Substitutions in a minibinder against a DUF2846 domain-containing protein

The binder covers a surface of β-strands, adjoining loops and a short helical stretch, where charged and polar side chains lie among hydrophobic ones. The target is a DUF2846 domain-containing protein from Gammaproteobacteria, possibly a single domain of it, and the minibinder has 82 residues. All structures and binding effects described here are computed, and none is measured.

Target sequence: MTPKHYSLILALTGLISSCALPPIPSPTDNTAIIKLYAQPGRSLMADKLDYNWVNDGRYFEVTEGEHRLSLIFQYDATETTGLFSNNSSNITCIITLNAHFEPNKIYTLEARPLINRSQLLLTHNNQTKVLDSSQVNSNCMPY

Starting binder sequence: DLKELEKLLESLITRKEFEKKLKKIAKKHGIKLVRIEKTHERENYYEVDVILKAPKGIDLSDIGYHSKSDGTYTYYVPLLKD

The predicted pose of the binder on its target:
Amino acid sequence: MTPKHYSLILALTGLISSCALPPIPSPTDNTAIIKLYAQPGRSLMADKLDYNWVNDGRYFEVTEGEHRLSLIFQYDATETTGLFSNNSSNITCIITLNAHFEPNKIYTLEARPLINRSQLLLTHNNQTKVLDSSQVNSNCMPY
Amino acid sequence: DLKELEKLLESLITRKEFEKKLKKIAKKHGIKLVRIEKTHERENYYEVDVILKAPKGIDLSDIGYHSKSDGTYTYYVPLLKD
């Protein structure tokens, strides 16, 4: 009588699915998707949509119309000589944007640093523009 | 004043229009345009380093996004593709 080592194909247990994030939703007849981008080494995350905390910092999903977006932008200013100390490493900006969005569209927001402020670029339909200062407010602090 | 330079450095326009406006503003204030160097490519725009040297008495430290070395200012400016 031989006790069987069932070297089962329980290597099939290696079928455990990866812990991948869900895909960013597509826009619909009622919604737009706003993707976020920052240059490598920087970070741009969704914070609040219309004063409510978002669940996924990678994007905004909005209905048609006017919305208030709050974002957190982080970048390294260690080597710049702006208004921060020479050795300040990380800057965190809270950016707010008021803008109108159309449904069935994908937009991309990109943040770029300015001295003590942030600049937002909005891209859709392969056209990029700088959002006007009347739409954008930013507060930046070293940390 | 230098508000027109600040506004130009924060704009998104073509390189040709940017250089035209920059040369006019720089001449007005005695600022030397040392060079413009392309650094990064994006899908719809690209970035350049704009190296400026300010004359004595002109302080560019409060405008634009830049670094400073050896009395020159390097500004990081996006430009529209043709």

Each design is made from, and compared with, the baseline, the best design up to that point. Substitutions are always in the binder.

Design 1. G to A at position 64 is predicted to be strongly deleterious. This loop glycine only grazes target I115, and with alanine the complex cannot be modelled reliably. So slight a contact explains little; the loop may need a backbone conformation that favors glycine.

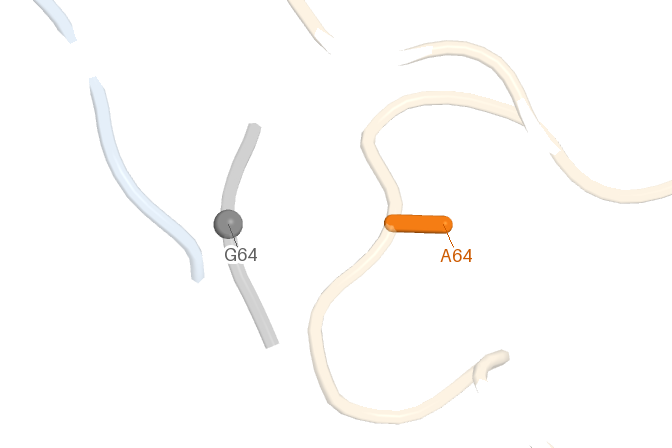
G to A at position 64, superimposed on the baseline pose, with old side chains gray and new ones orange, and no target residue (blue in other close-ups) near enough to draw. Throughout, dashed lines are the polar contacts of just the one model drawn; the text counts only contacts that most of the models share.

Design 2. With E to Q at position 6 and H to Y at position 66, predicted affinity decreases. Neutralizing position 6, in the first helix, removes a salt bridge to target R117. Binder H66 rests against target I115, whereas tyrosine only brushes target E79, and neighboring binder Y65 trades target T80, P113 and L114 for I115. Either substitution could be responsible.

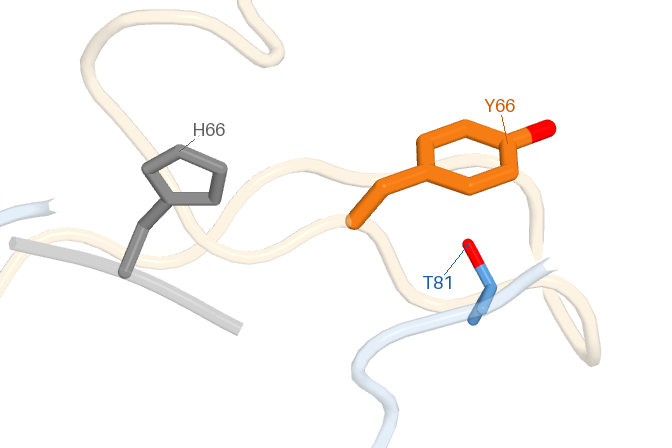
H to Y at position 66 near target T81, with the baseline binder superimposed on the new pose.

Design 3. H to L at position 66 is predicted to be deleterious. Leucine might seem a natural partner for target I115, which the histidine contacts from the third strand, yet no dependable pose emerges. Hydrophobicity alone appears insufficient here.

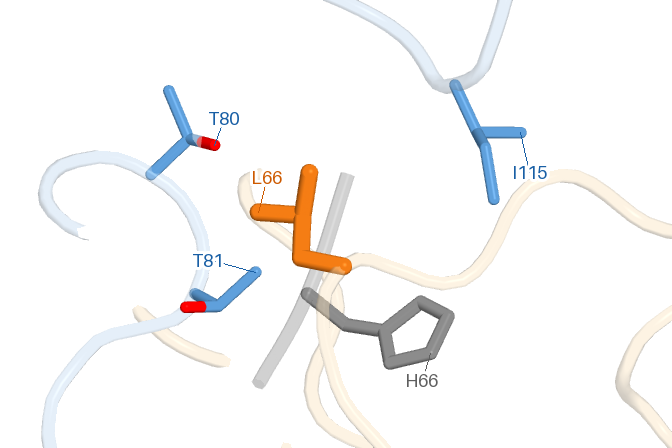
H to L at position 66, with target T80, T81 and I115.

Design 4. Predicted affinity decreases sharply with P to N at position 78. The proline, in the fourth strand, lies against target R112, and with asparagine the binder's placement becomes uncertain. A compact, rigid ring probably suits the aliphatic part of that arginine better than a polar amide does.

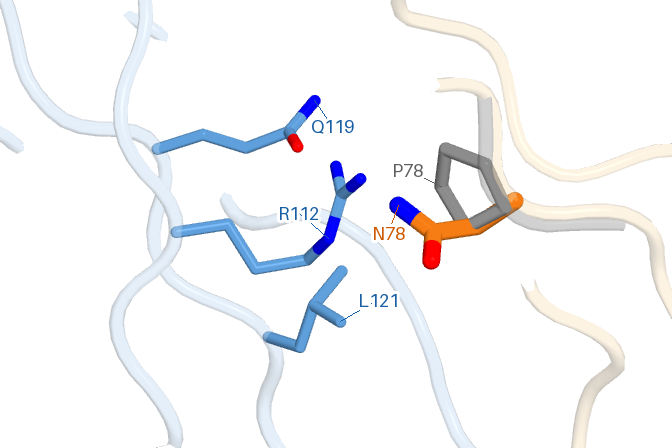
P to N at position 78, superimposed on the baseline pose, with target R112, Q119 and L121.

Design 5. Together, E to F at position 47 and S to K at position 69 are predicted to be beneficial. Position 47, in the second strand, gives up a salt bridge to target R112 and sets an aromatic ring against target E110, possibly relieving repulsion between the glutamates. Loop position 69 has no persistent contact before or after, though its contribution cannot be excluded. Binder L9 gains a backbone hydrogen bond to target R112, while binder E6 and H66 lose their contacts with target R117 and I115. Both substitutions enter the baseline.

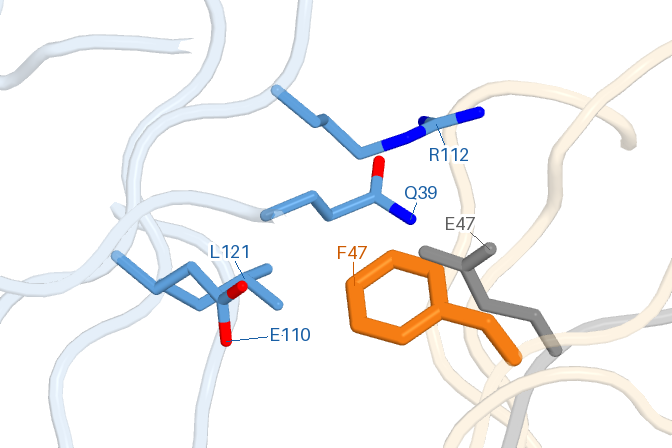
E to F at position 47, with target Q39, E110, R112 and L121.

Design 6. Y to N at position 65, with V to L at position 77, decreases predicted affinity. Asparagine retains contact with target P113 and L114 but loses the tyrosine's packing against target Y75 and its hydrogen bond to the target D76 backbone. Position 77 only skims target R112 in either form, so the shorter reach at 65 is the likelier cause.

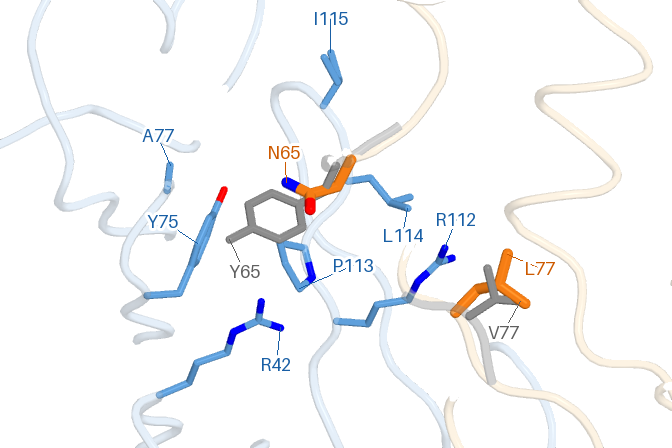
Y to N at position 65 and V to L at 77, with target R42, Y75, A77 and R112 to I115.

Design 7. Predicted affinity increases with E to Q at position 6 and D to N at position 49, and both are carried forward. Unlike in design 2, binder E6 has no salt bridge left to lose, and glutamine just reaches target R117. Position 49 forms no lasting contact as either residue. The binder becomes less negative, but the contacts do not explain the gain.

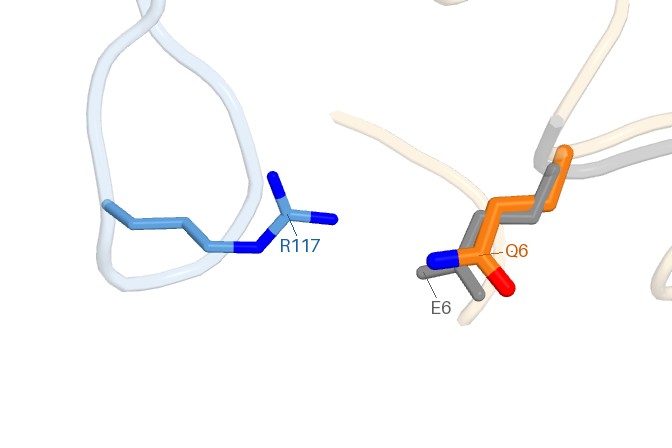
E to Q at position 6, beside target R117.

Design 8. R to T at position 42 and Y to W at position 76 are jointly predicted to be strongly deleterious, and leave no trustworthy pose. Threonine cannot reproduce the salt bridge from the binder's loop arginine to target E110. Tryptophan may also be too bulky where the tyrosine meets target Q39 and bonds through the backbone to target R112. The two effects cannot be separated.

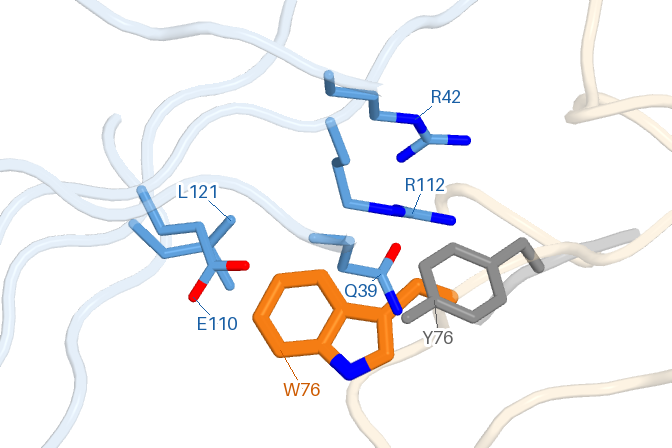
Y to W at position 76, with target Q39, R42, E110, R112 and L121.

Design 9. S to N at position 67, combined with Y to Q at position 76, is predicted to be beneficial. Glutamine keeps the backbone hydrogen bond to target R112 and adds hydrogen bonds to target Q39 and R42, a plausible source of the gain on this polar patch. Binder F47 also reaches target Q39. Position 67 loosens its contact with target E79, and binder K68 loses a backbone bond to that residue. The pair joins the baseline.

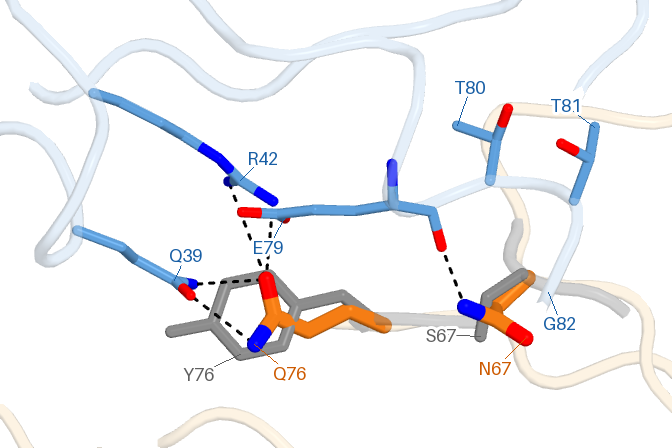
Y to Q at position 76 and S to N at 67, with target Q39, R42 and E79 to G82.

Design 10. Y to Q at position 75 increases predicted affinity and is retained. The binder's tyrosine has no stable contact, and glutamine only lightly touches target R112 to I115, so the benefit may be indirect. Binder F47 now lies against target R112. Binder Y65 exchanges packing with target Y75 for a hydrogen bond to it and gains target T81, while releasing target P113 and the D76 backbone.

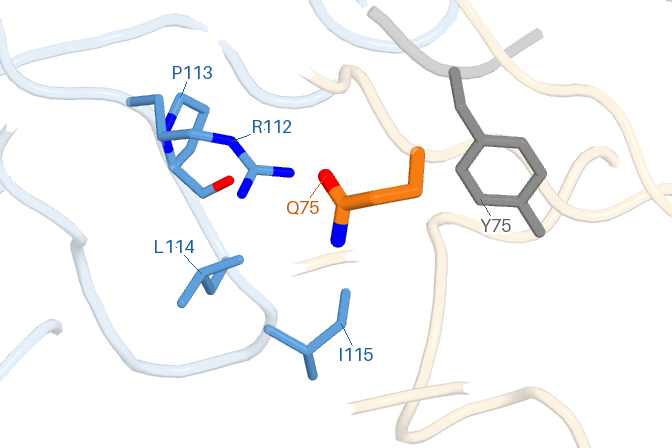
Y to Q at position 75, with target R112, P113, L114 and I115.

Design 11. Predicted affinity decreases steeply with F to R at position 47 and Q to W at position 75, and the binder can no longer be placed with confidence. The phenylalanine sits against target E110, R112 and L121, where arginine would bring positive charge close to R112. Tryptophan restores aromatic bulk where removing it has just helped. Either could disrupt the interface.

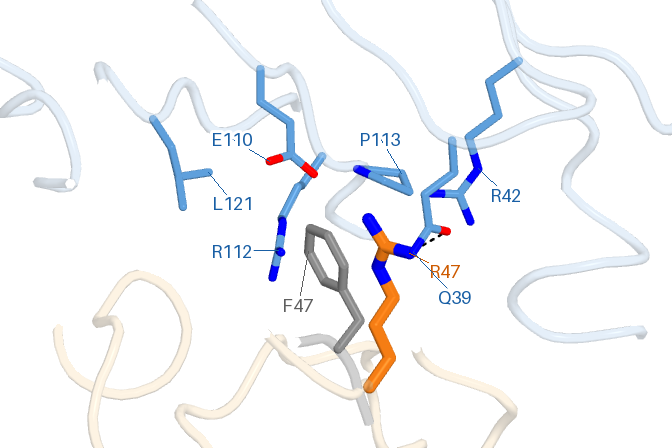
F to R at position 47, with target Q39, R42, E110, R112, P113 and L121.

Design 12. I to Y at position 63 and P to W at position 78 give a large decrease in predicted affinity. Position 63 remains in marginal contact with target I115. Tryptophan extends the proline's contacts with target R112 and L121 to E110 and A111, but binder F47 loses target R112, and binder Y65 and Q76 lose hydrogen bonds involving the backbone. The large ring may gain its contacts by displacing its neighbors.

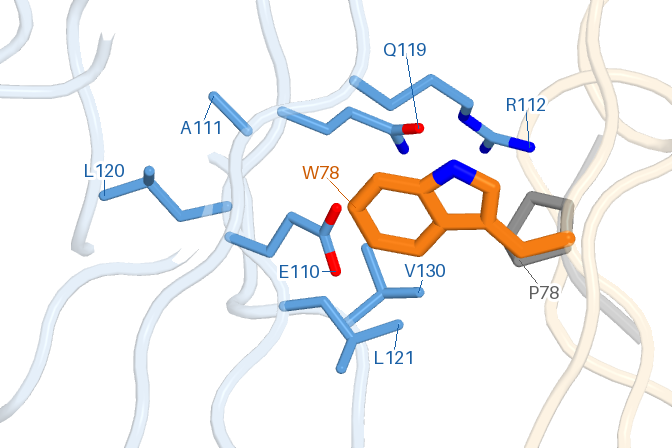
P to W at position 78, with target E110 to R112, Q119 to L121, and V130.

Design 13. Y to L at position 45 is predicted to be neutral, so the baseline stands. Leucine keeps contact with target T128 but loses target L121 and the tyrosine's hydrogen bond to target E110. Binder R42 adds packing against E110, perhaps compensating, while binder F47, Y65 and N67 shed contacts. The hydroxyl appears dispensable in this setting.

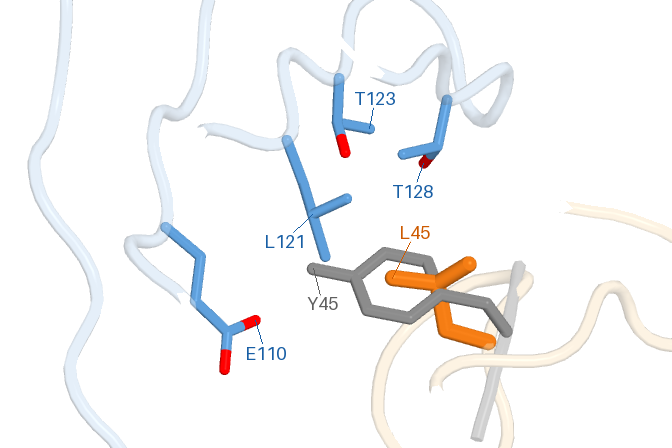
Y to L at position 45, with target E110, L121, T123 and T128.

Design 14. The pairing of E to D at position 10 with N to V at position 44 is predicted to be deleterious. Aspartate preserves the salt bridge to target R117 and the backbone bond to target Q119, but the shorter side chain loses target L114. Valine still touches target N126 but cannot supply asparagine's hydrogen bond to its backbone. Both losses may contribute.

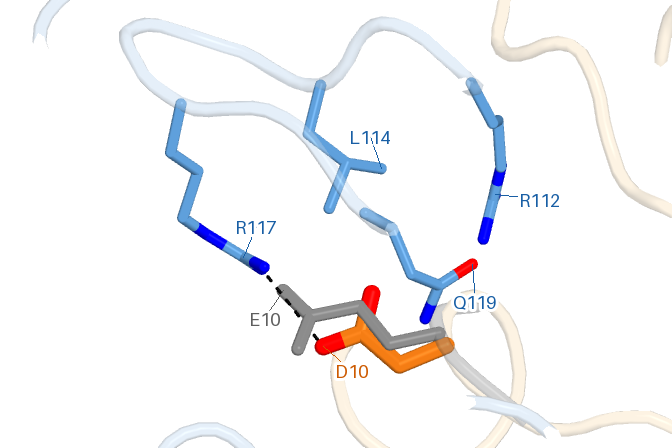
E to D at position 10, with target R112, L114, R117 and Q119.

Design 15. With R to L at position 42 and T to S at position 74, predicted affinity decreases greatly. Leucine lies against target Y37 and forfeits the salt bridge to target E110. Serine, lacking threonine's methyl group, hardly reaches target T81, and binder N44 loses its bond to the target N126 backbone. As in design 8, the arginine's loss is a plausible but unisolated cause.

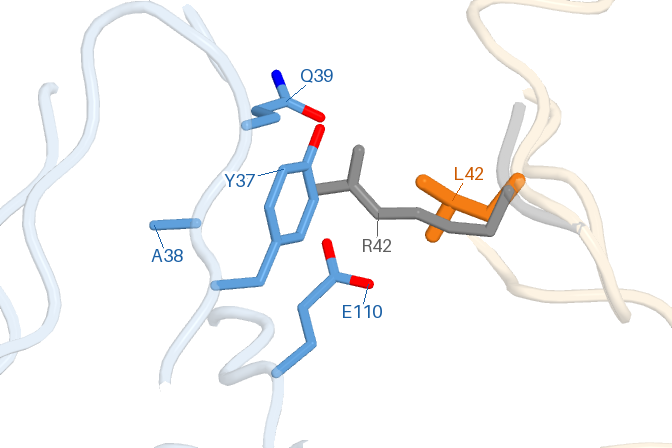
R to L at position 42, with target Y37, A38, Q39 and E110.

Design 16. Q to L at position 76, with P to D at position 78, is predicted to be strongly deleterious. The binder shifts, and leucine meets target T80 and I115 in place of glutamine's hydrogen bonding to target Q39, R42 and R112. Aspartate forms a salt bridge to target R42 and stays against target R112, but loses target L121. Binder L12 also leaves target T128 and K129. The new charge pair apparently cannot offset the rearrangement.

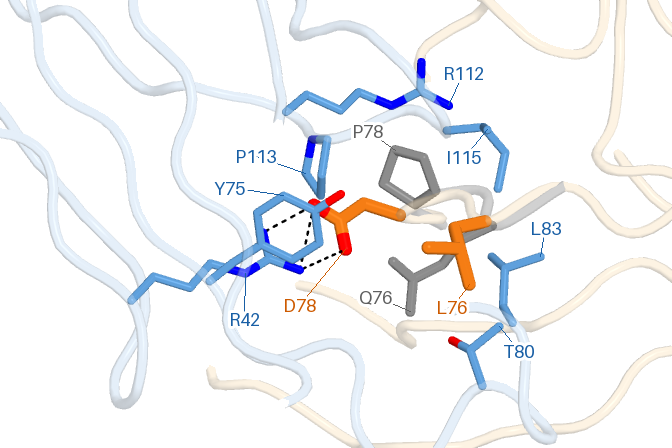
Q to L at position 76 and P to D at 78, with target R42, Y75, T80, L83, R112, P113 and I115, and the baseline binder superimposed on the new pose.

Design 17. Q to N at position 75 and Q to M at position 76 decrease predicted affinity substantially. Asparagine gains a hydrogen bond to target R112. Methionine keeps the backbone bond to R112 and touches target Q39, but loses the hydrogen bonds to target Q39 and R42, which may be the main cost. Binder Y65 and T74 also lose target T81.

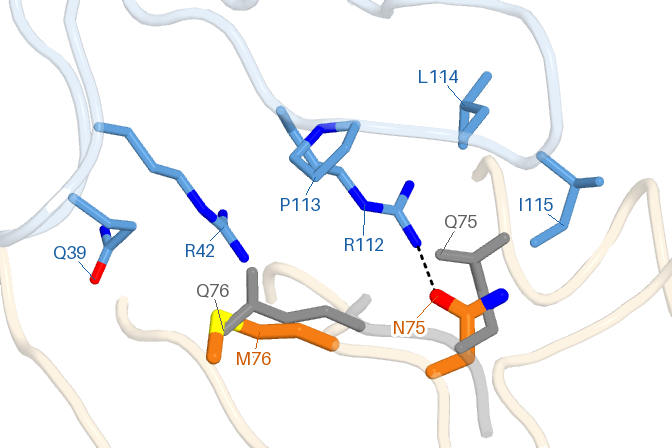
Q to N at position 75 and Q to M at 76, with target Q39, R42 and R112 to I115.

Design 10 is the best overall, with a confidently modelled interface and a predicted affinity far above that of the starting binder. It carries Q6, F47, N49, N67, K69, Q75 and Q76.

Final binder sequence: DLKELQKLLESLITRKEFEKKLKKIAKKHGIKLVRIEKTHERENYYFVNVILKAPKGIDLSDIGYHNKKDGTYTQQVPLLKD

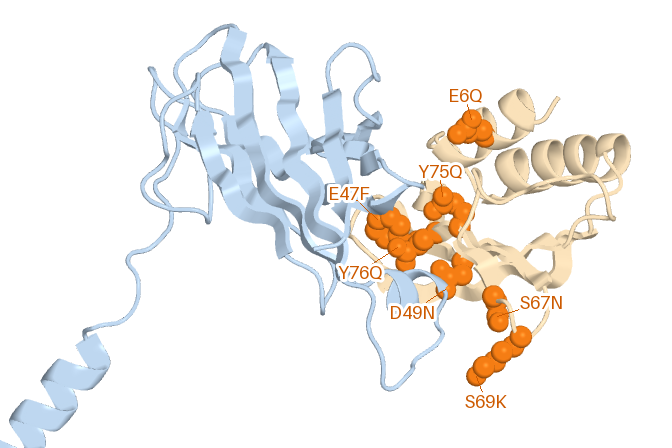
The final complex, with the target pale blue, the binder pale orange and side chains that differ from the start as orange spheres.

For this target, the predictions favor a binder organized around target E110, R112 and L121, with an aromatic ring at binder position 47, a compact proline at 78 and an arginine at 42 to pair with E110. They favor glutamine at 76, hydrogen bonding to target Q39 and R42, and glutamine over tyrosine at 75. On one flank, binder Y65 and T74 meet the target's helical stretch around T81. Elsewhere, binder E10 spans target L114 and R117, binder N44 bonds to the target N126 backbone, and binder L12 covers target T128 to V130. Position 45 accepts tyrosine or leucine.

The clearest substitutions to avoid, each tested alone, are alanine at 64, leucine at 66 and asparagine at 78. Paired substitutions argue less directly against removing the charge at 42, shortening side chains at 10, 65 or 74, placing arginine at 47, and introducing tryptophan at 75, 76 or 78, aspartate at 78, or aliphatic residues at 76.